Side-chain replacements in a minibinder against a Legionellales GIY-YIG domain-containing protein

The binder covers a surface of the target, a GIY-YIG domain-containing protein from Legionellales, formed by the edge of a β-sheet and the helices on either side.

Target sequence: MPEYTLYILLCDNQNLYTGITTDLDKRYQQHCNGSAAKYTRSFKPMAILKYWVIGSDRGQAQQLEYQVKKLPRTTKEHIIQHIHSTTELMNYLHHSKKLSGKHH

Starting binder, 79 residues: MEIRTKMIRLPDGRRLYVLILVYPSSIPQVEILVKAARMYIAAIGKPGMVVYLRRVPFKRDGRRRHKLTIIFQEFPDSQ

The binder's first helix lies across target L10, Q14, M46 and R73. Its third strand pairs with the target's sheet through backbone hydrogen bonds from G48 and V50 to target I48, and its loops reach target D25, Y28 and C32. All structures and changes in binding are computed, and none is confirmed by measurement. Each variant is built on and compared with the baseline, the best design up to that point. Replacements always refer to binder residues.

1. With L53I applied, predicted binding is reduced. L53, on the third strand, only grazes target I80 and Q81, yet the variant cannot be placed reliably on the target. So light a contact does not explain the loss.

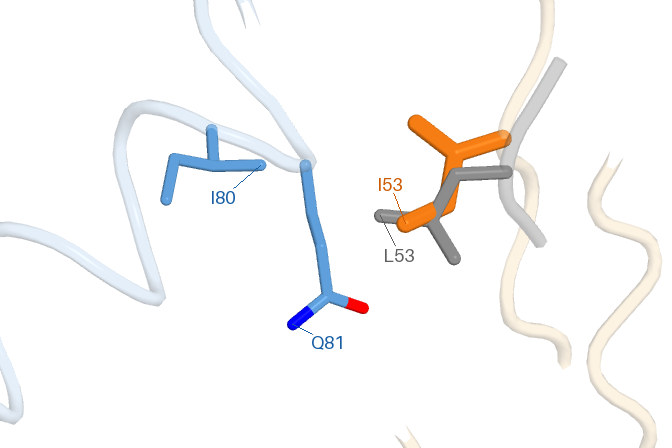
L53I beside target I80 and Q81, with the old side chain gray, the new one orange and target residues blue. The close-ups each come from a single predicted structure, whose polar contacts are dashed; the text counts only contacts that most of the models share.

2. On this prediction, R38F would make binding much weaker. R38, on the first helix, rests against target M46 and hydrogen-bonds to the backbone of target D12. The variant has no dependable bound model. A rigid ring may fit poorly where a flexible chain with a polar tip lies.

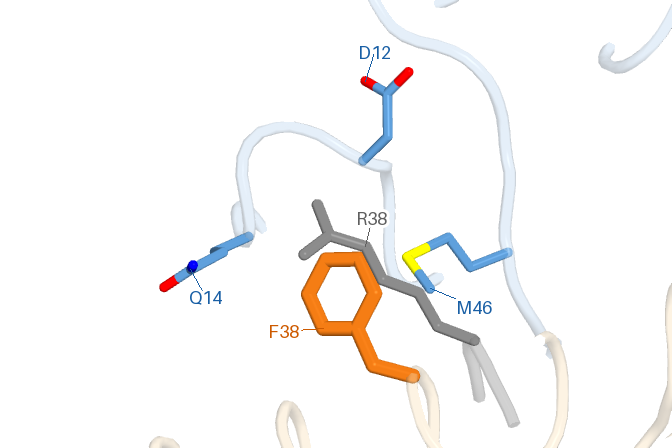
R38F with target D12, Q14 and M46.

3. For R38M with V50A, the computed consequence is that binding worsens. The placement of the binder becomes uncertain. Methionine lacks arginine's polar tip, and alanine offers less surface than V50 to target L49. Either change could be responsible.

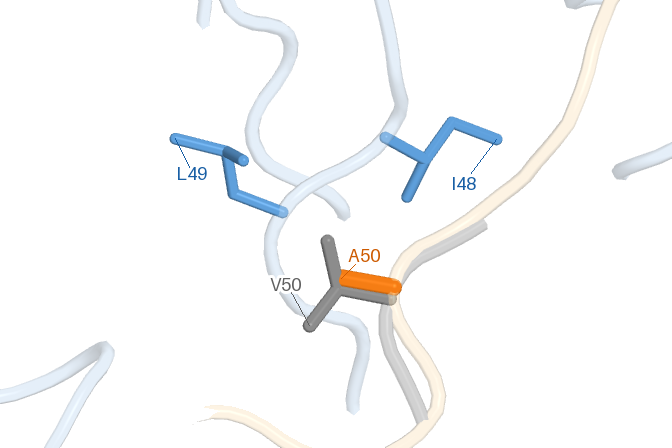
V50A with target I48 and L49.

4. The L53P form is predicted to grip the target less tightly. No reliable complex emerges. Proline lacks a backbone NH and may distort the pairing strand, but since isoleucine also does worse, leucine's shape may matter in itself.

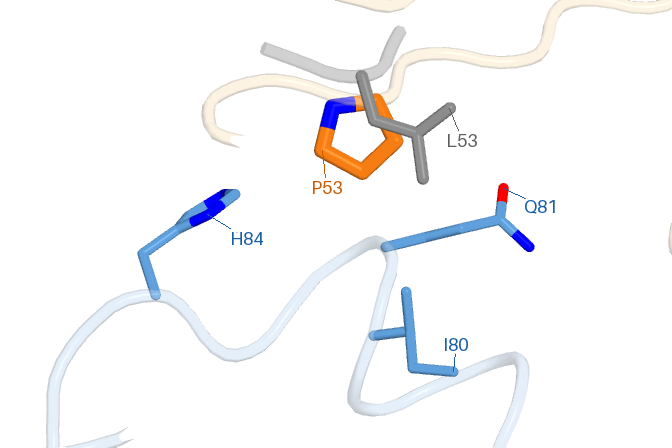
L53P with target I80, Q81 and H84.

5. With F72Y applied, modelled binding is reduced. F72, on the fourth strand, lies against target A47, whereas the variant's position on the target is unresolved. The added hydroxyl may be hard to accommodate at this nonpolar contact.

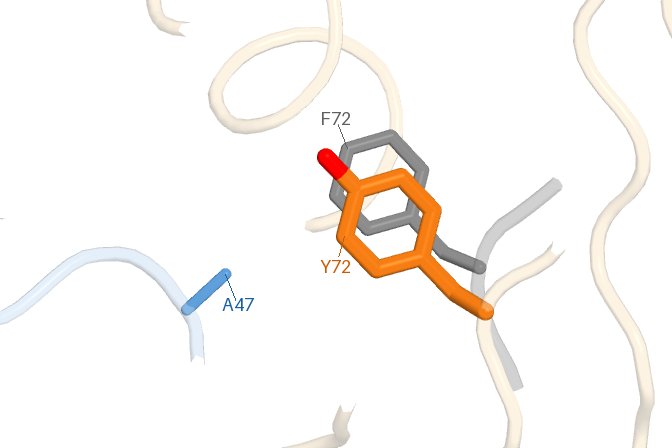
F72Y with target A47.

6. On this prediction, P47L with R55K would leave binding about the same. Leucine keeps the loop's contacts with target Y28 and C32 and adds target P45, while lysine, like arginine, just brushes target Q81. The hydrogen bond from binder R38 to target D12 disappears, which suggests it is dispensable. The baseline is unchanged.

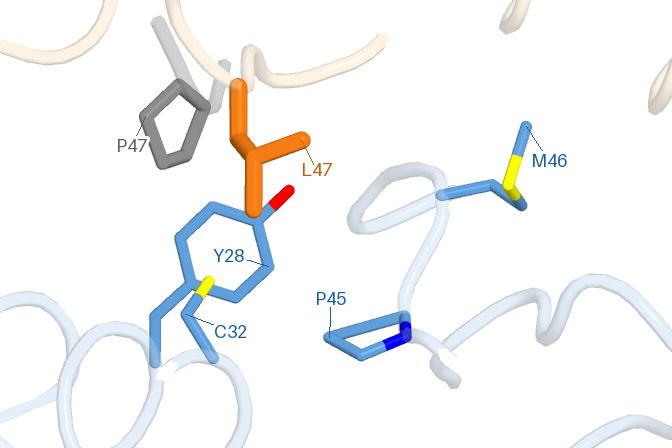
P47L with target Y28, C32, P45 and M46.

7. For Q29S, the computed consequence is that binding worsens sharply. Q29, on the first helix, makes only glancing contact with the target around Q81, and the serine variant finds no trustworthy placement. A short side chain may fail to reach the target helix, although the original contact is too light to explain a loss this large.

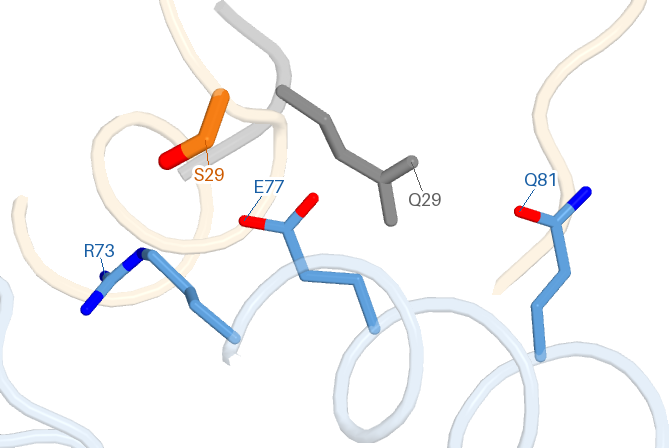
Q29S laid onto the earlier design's pose, with target R73, E77 and Q81.

8. The V30I form is predicted to grip the target much more tightly. V30, on the first helix, sits against target Q14 and R73. Isoleucine keeps these contacts and also reaches target L16, so its extra methyl group probably fills nonpolar space that valine leaves open. This variant becomes the baseline.

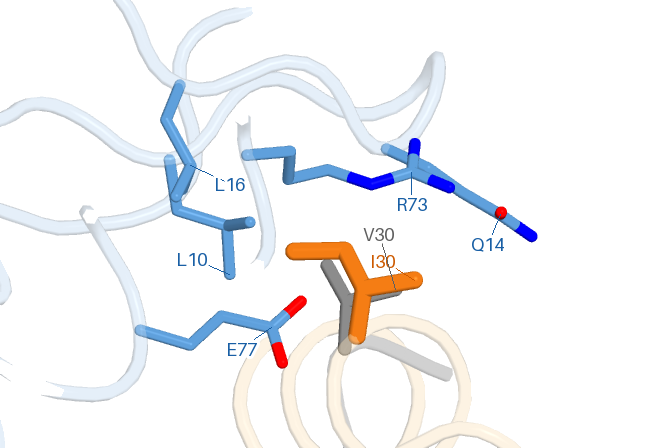
V30I with target L10, Q14, L16, R73 and E77.

9. With Q29F and R54E applied, predicted binding is enhanced. Where glutamine skims target E77 and Q81, phenylalanine settles against both, plausibly covering the aliphatic parts of their side chains. Binder position 54 has no lasting target contact before or after. The ring is thus the likelier cause, but it is not tested alone. Both replacements join the baseline.

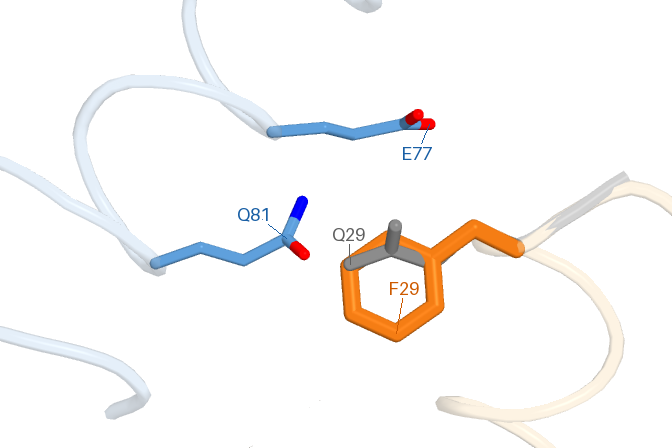
Q29F with target E77 and Q81.

10. On this prediction, I30E with G48L would make binding much weaker. Glutamate loses target L16 and brings a negative charge close to target E77, which is probably unfavorable. L48 keeps the backbone bond to target I48, but the interface shifts. Binder L33 and F75 gain target L10 and L24, respectively, while binder P47 leaves target C32, F72 leaves target A47, and R55 loses a hydrogen bond to target Q81. Either replacement may contribute.

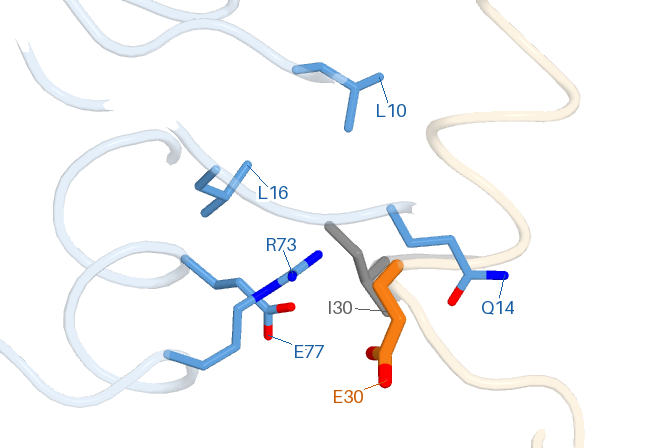
I30E with target L10, Q14, L16, R73 and E77.

11. For G48E with V50S, the computed consequence is that binding worsens greatly. Both positions still hydrogen-bond to the backbone of target I48, serine still meets target L49, and binder L33 gains target L10. The contacts do not account for the loss, though placing charged and polar groups against a hydrophobic strand may be costly.

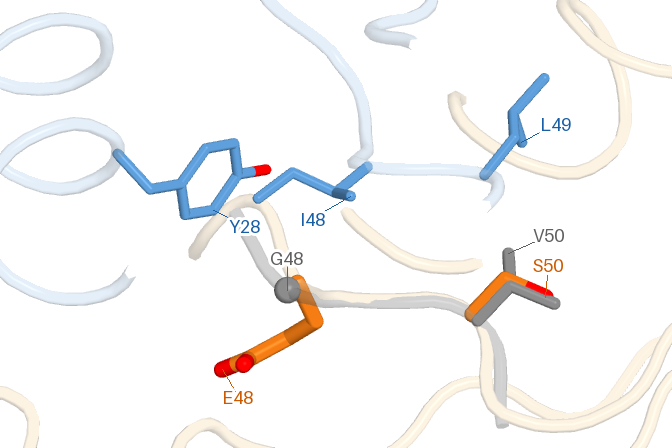
G48E and V50S with target Y28, I48 and L49.

12. The G48Y, M49W form is predicted to grip the target far less tightly. Tyrosine loses the backbone bond to target I48 and makes only faint contacts nearby. Tryptophan abandons methionine's partner, target Y51, for target L24, D25 and I48. Binder F75 loses target D25, while V34 gains target M46. Together, the bulky rings appear to disturb the strand pairing.

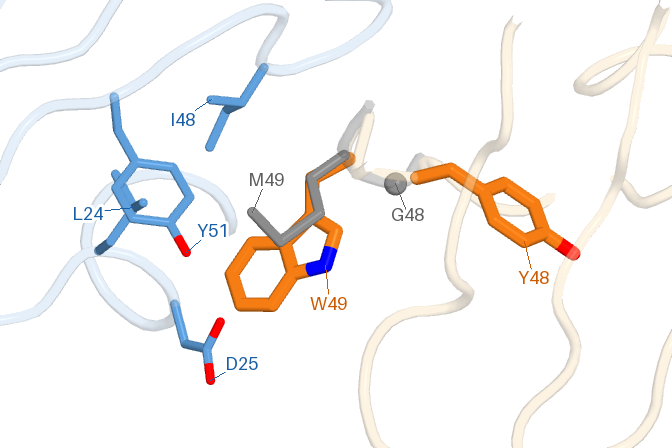
G48Y and M49W with target L24, D25, I48 and Y51.

13. With K6R applied, predicted binding is roughly maintained. Neither side chain, on the first strand, has persistent contact with the target, and the charge is conserved. The replacement is not carried forward.

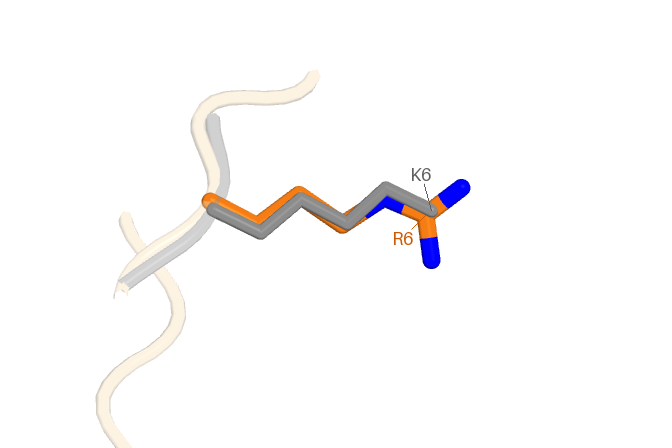
K6R, with no target residue close enough to be drawn.

14. On this prediction, I30Q with P76K would make binding weaker. Glutamine stays against target Q14 and R73 and hydrogen-bonds to the former, but loses target L16. Lysine gives up proline's slight contact with target D25 and Q29. Binder V34 gains target M46, and R38 regains its bond to target D12. These gains seem not to offset the lost nonpolar contact, although P76K may share the cost.

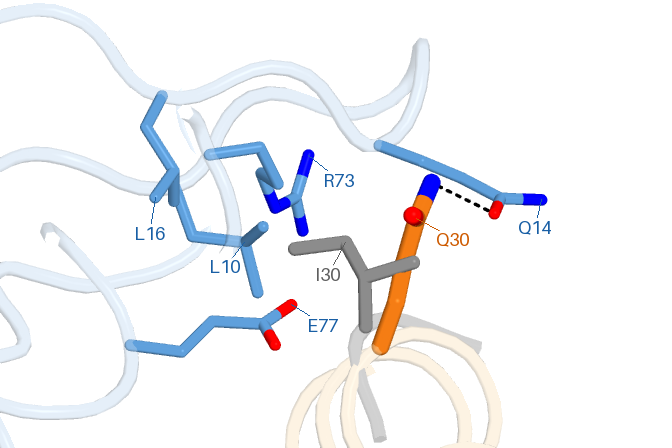
I30Q with target L10, Q14, L16, R73 and E77.

15. For E31N with G48Y, the computed consequence is that binding worsens. Asparagine turns a marginal contact with target Q14 into a hydrogen bond, tyrosine here keeps the backbone bond to target I48, and binder V34 gains target M46. These contacts do not explain the decline. Every variant that replaces G48 does worse, suggesting little room for a side chain, though each also carries another replacement.

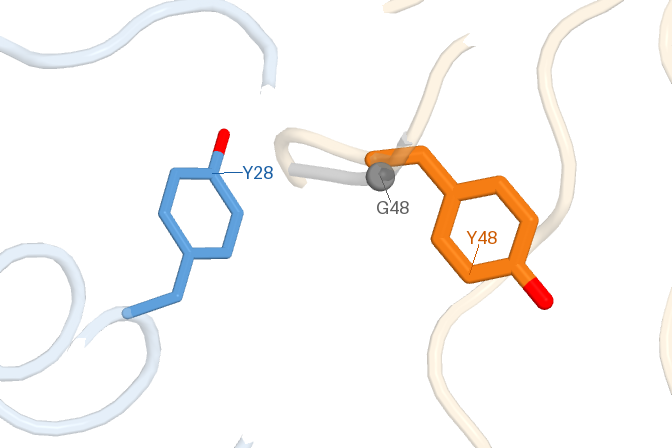
G48Y with target Y28.

16. The A37F, L53F form is predicted to grip the target far less tightly. In the baseline, A37 sits against target M46 and L53 against target Q81, but the variant cannot be positioned with confidence. A ring may crowd the space that alanine occupies, and the other replacements of L53 are also unfavorable, so the cause remains open.

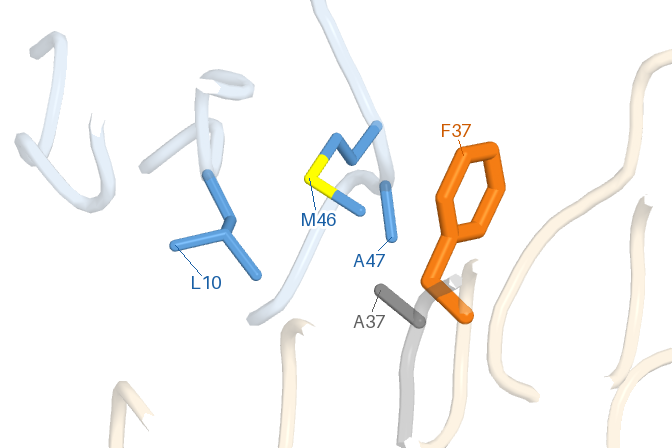
A37F with target L10, M46 and A47.

17. With F29T and I41T applied, predicted binding is greatly reduced. T29 loses target E77 and scarcely reaches target Q81, while T41 no longer holds target M46. Binder I30 also loses target Q14 and L16. Smaller, more polar side chains at both ends of this helical face probably loosen its seating, but their effects cannot be separated.

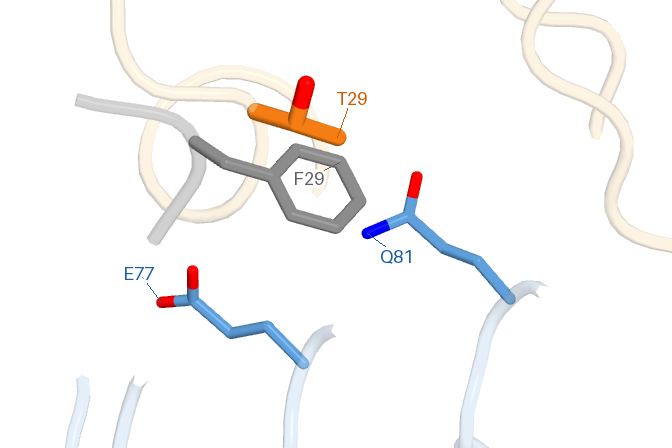
F29T with target E77 and Q81.

The best design overall is variant 9, which carries Q29F, V30I and R54E. It is predicted to bind far better than the starting binder, and its interface is modelled with confidence.

Final binder: MEIRTKMIRLPDGRRLYVLILVYPSSIPFIEILVKAARMYIAAIGKPGMVVYLERVPFKRDGRRRHKLTIIFQEFPDSQ

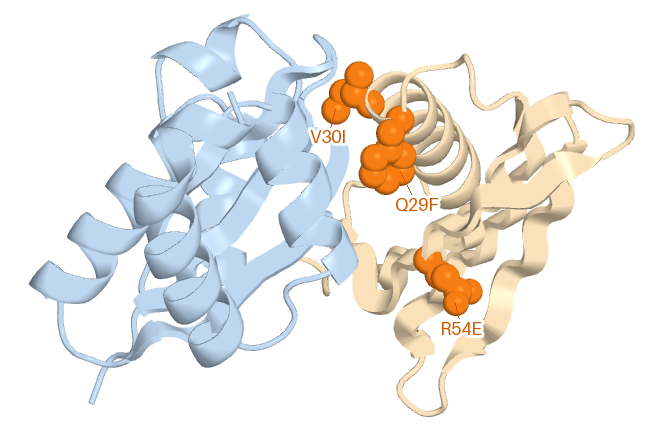
The final complex, with the target pale blue, the binder pale orange and side chains that differ from the start as orange spheres.

Against this target, the predictions favor a largely nonpolar helical face beside an intact strand pairing. The clearest preference is isoleucine at binder position 30, long enough to reach target L16. A large side chain such as phenylalanine at position 29 appears to suit target E77 and Q81. Binder L33 and V34 cover target L49, L10 and Q14, while A37, R38 and I41 surround target M46.

On the binder's third strand, the predictions favor keeping G48 and V50 paired with target I48, M49 against target Y51, and L53 against target Q81, to which R55 hydrogen-bonds. Nonpolar side chains at binder positions 47, 72 and 75 cover the region around target Y28 and A47.

The predictions disfavor short polar residues at binder position 29, phenylalanine at 38, isoleucine or proline at 53, and a hydroxyl on the ring at 72. Paired replacements also argue, less directly, against polar or acidic residues at 30, smaller or polar ones at 41 and 50, and added bulk at 37, 48 and 49. No variant that adds a hydrogen bond to target Q14 is predicted to bind better, whereas both improvements extend side-chain packing.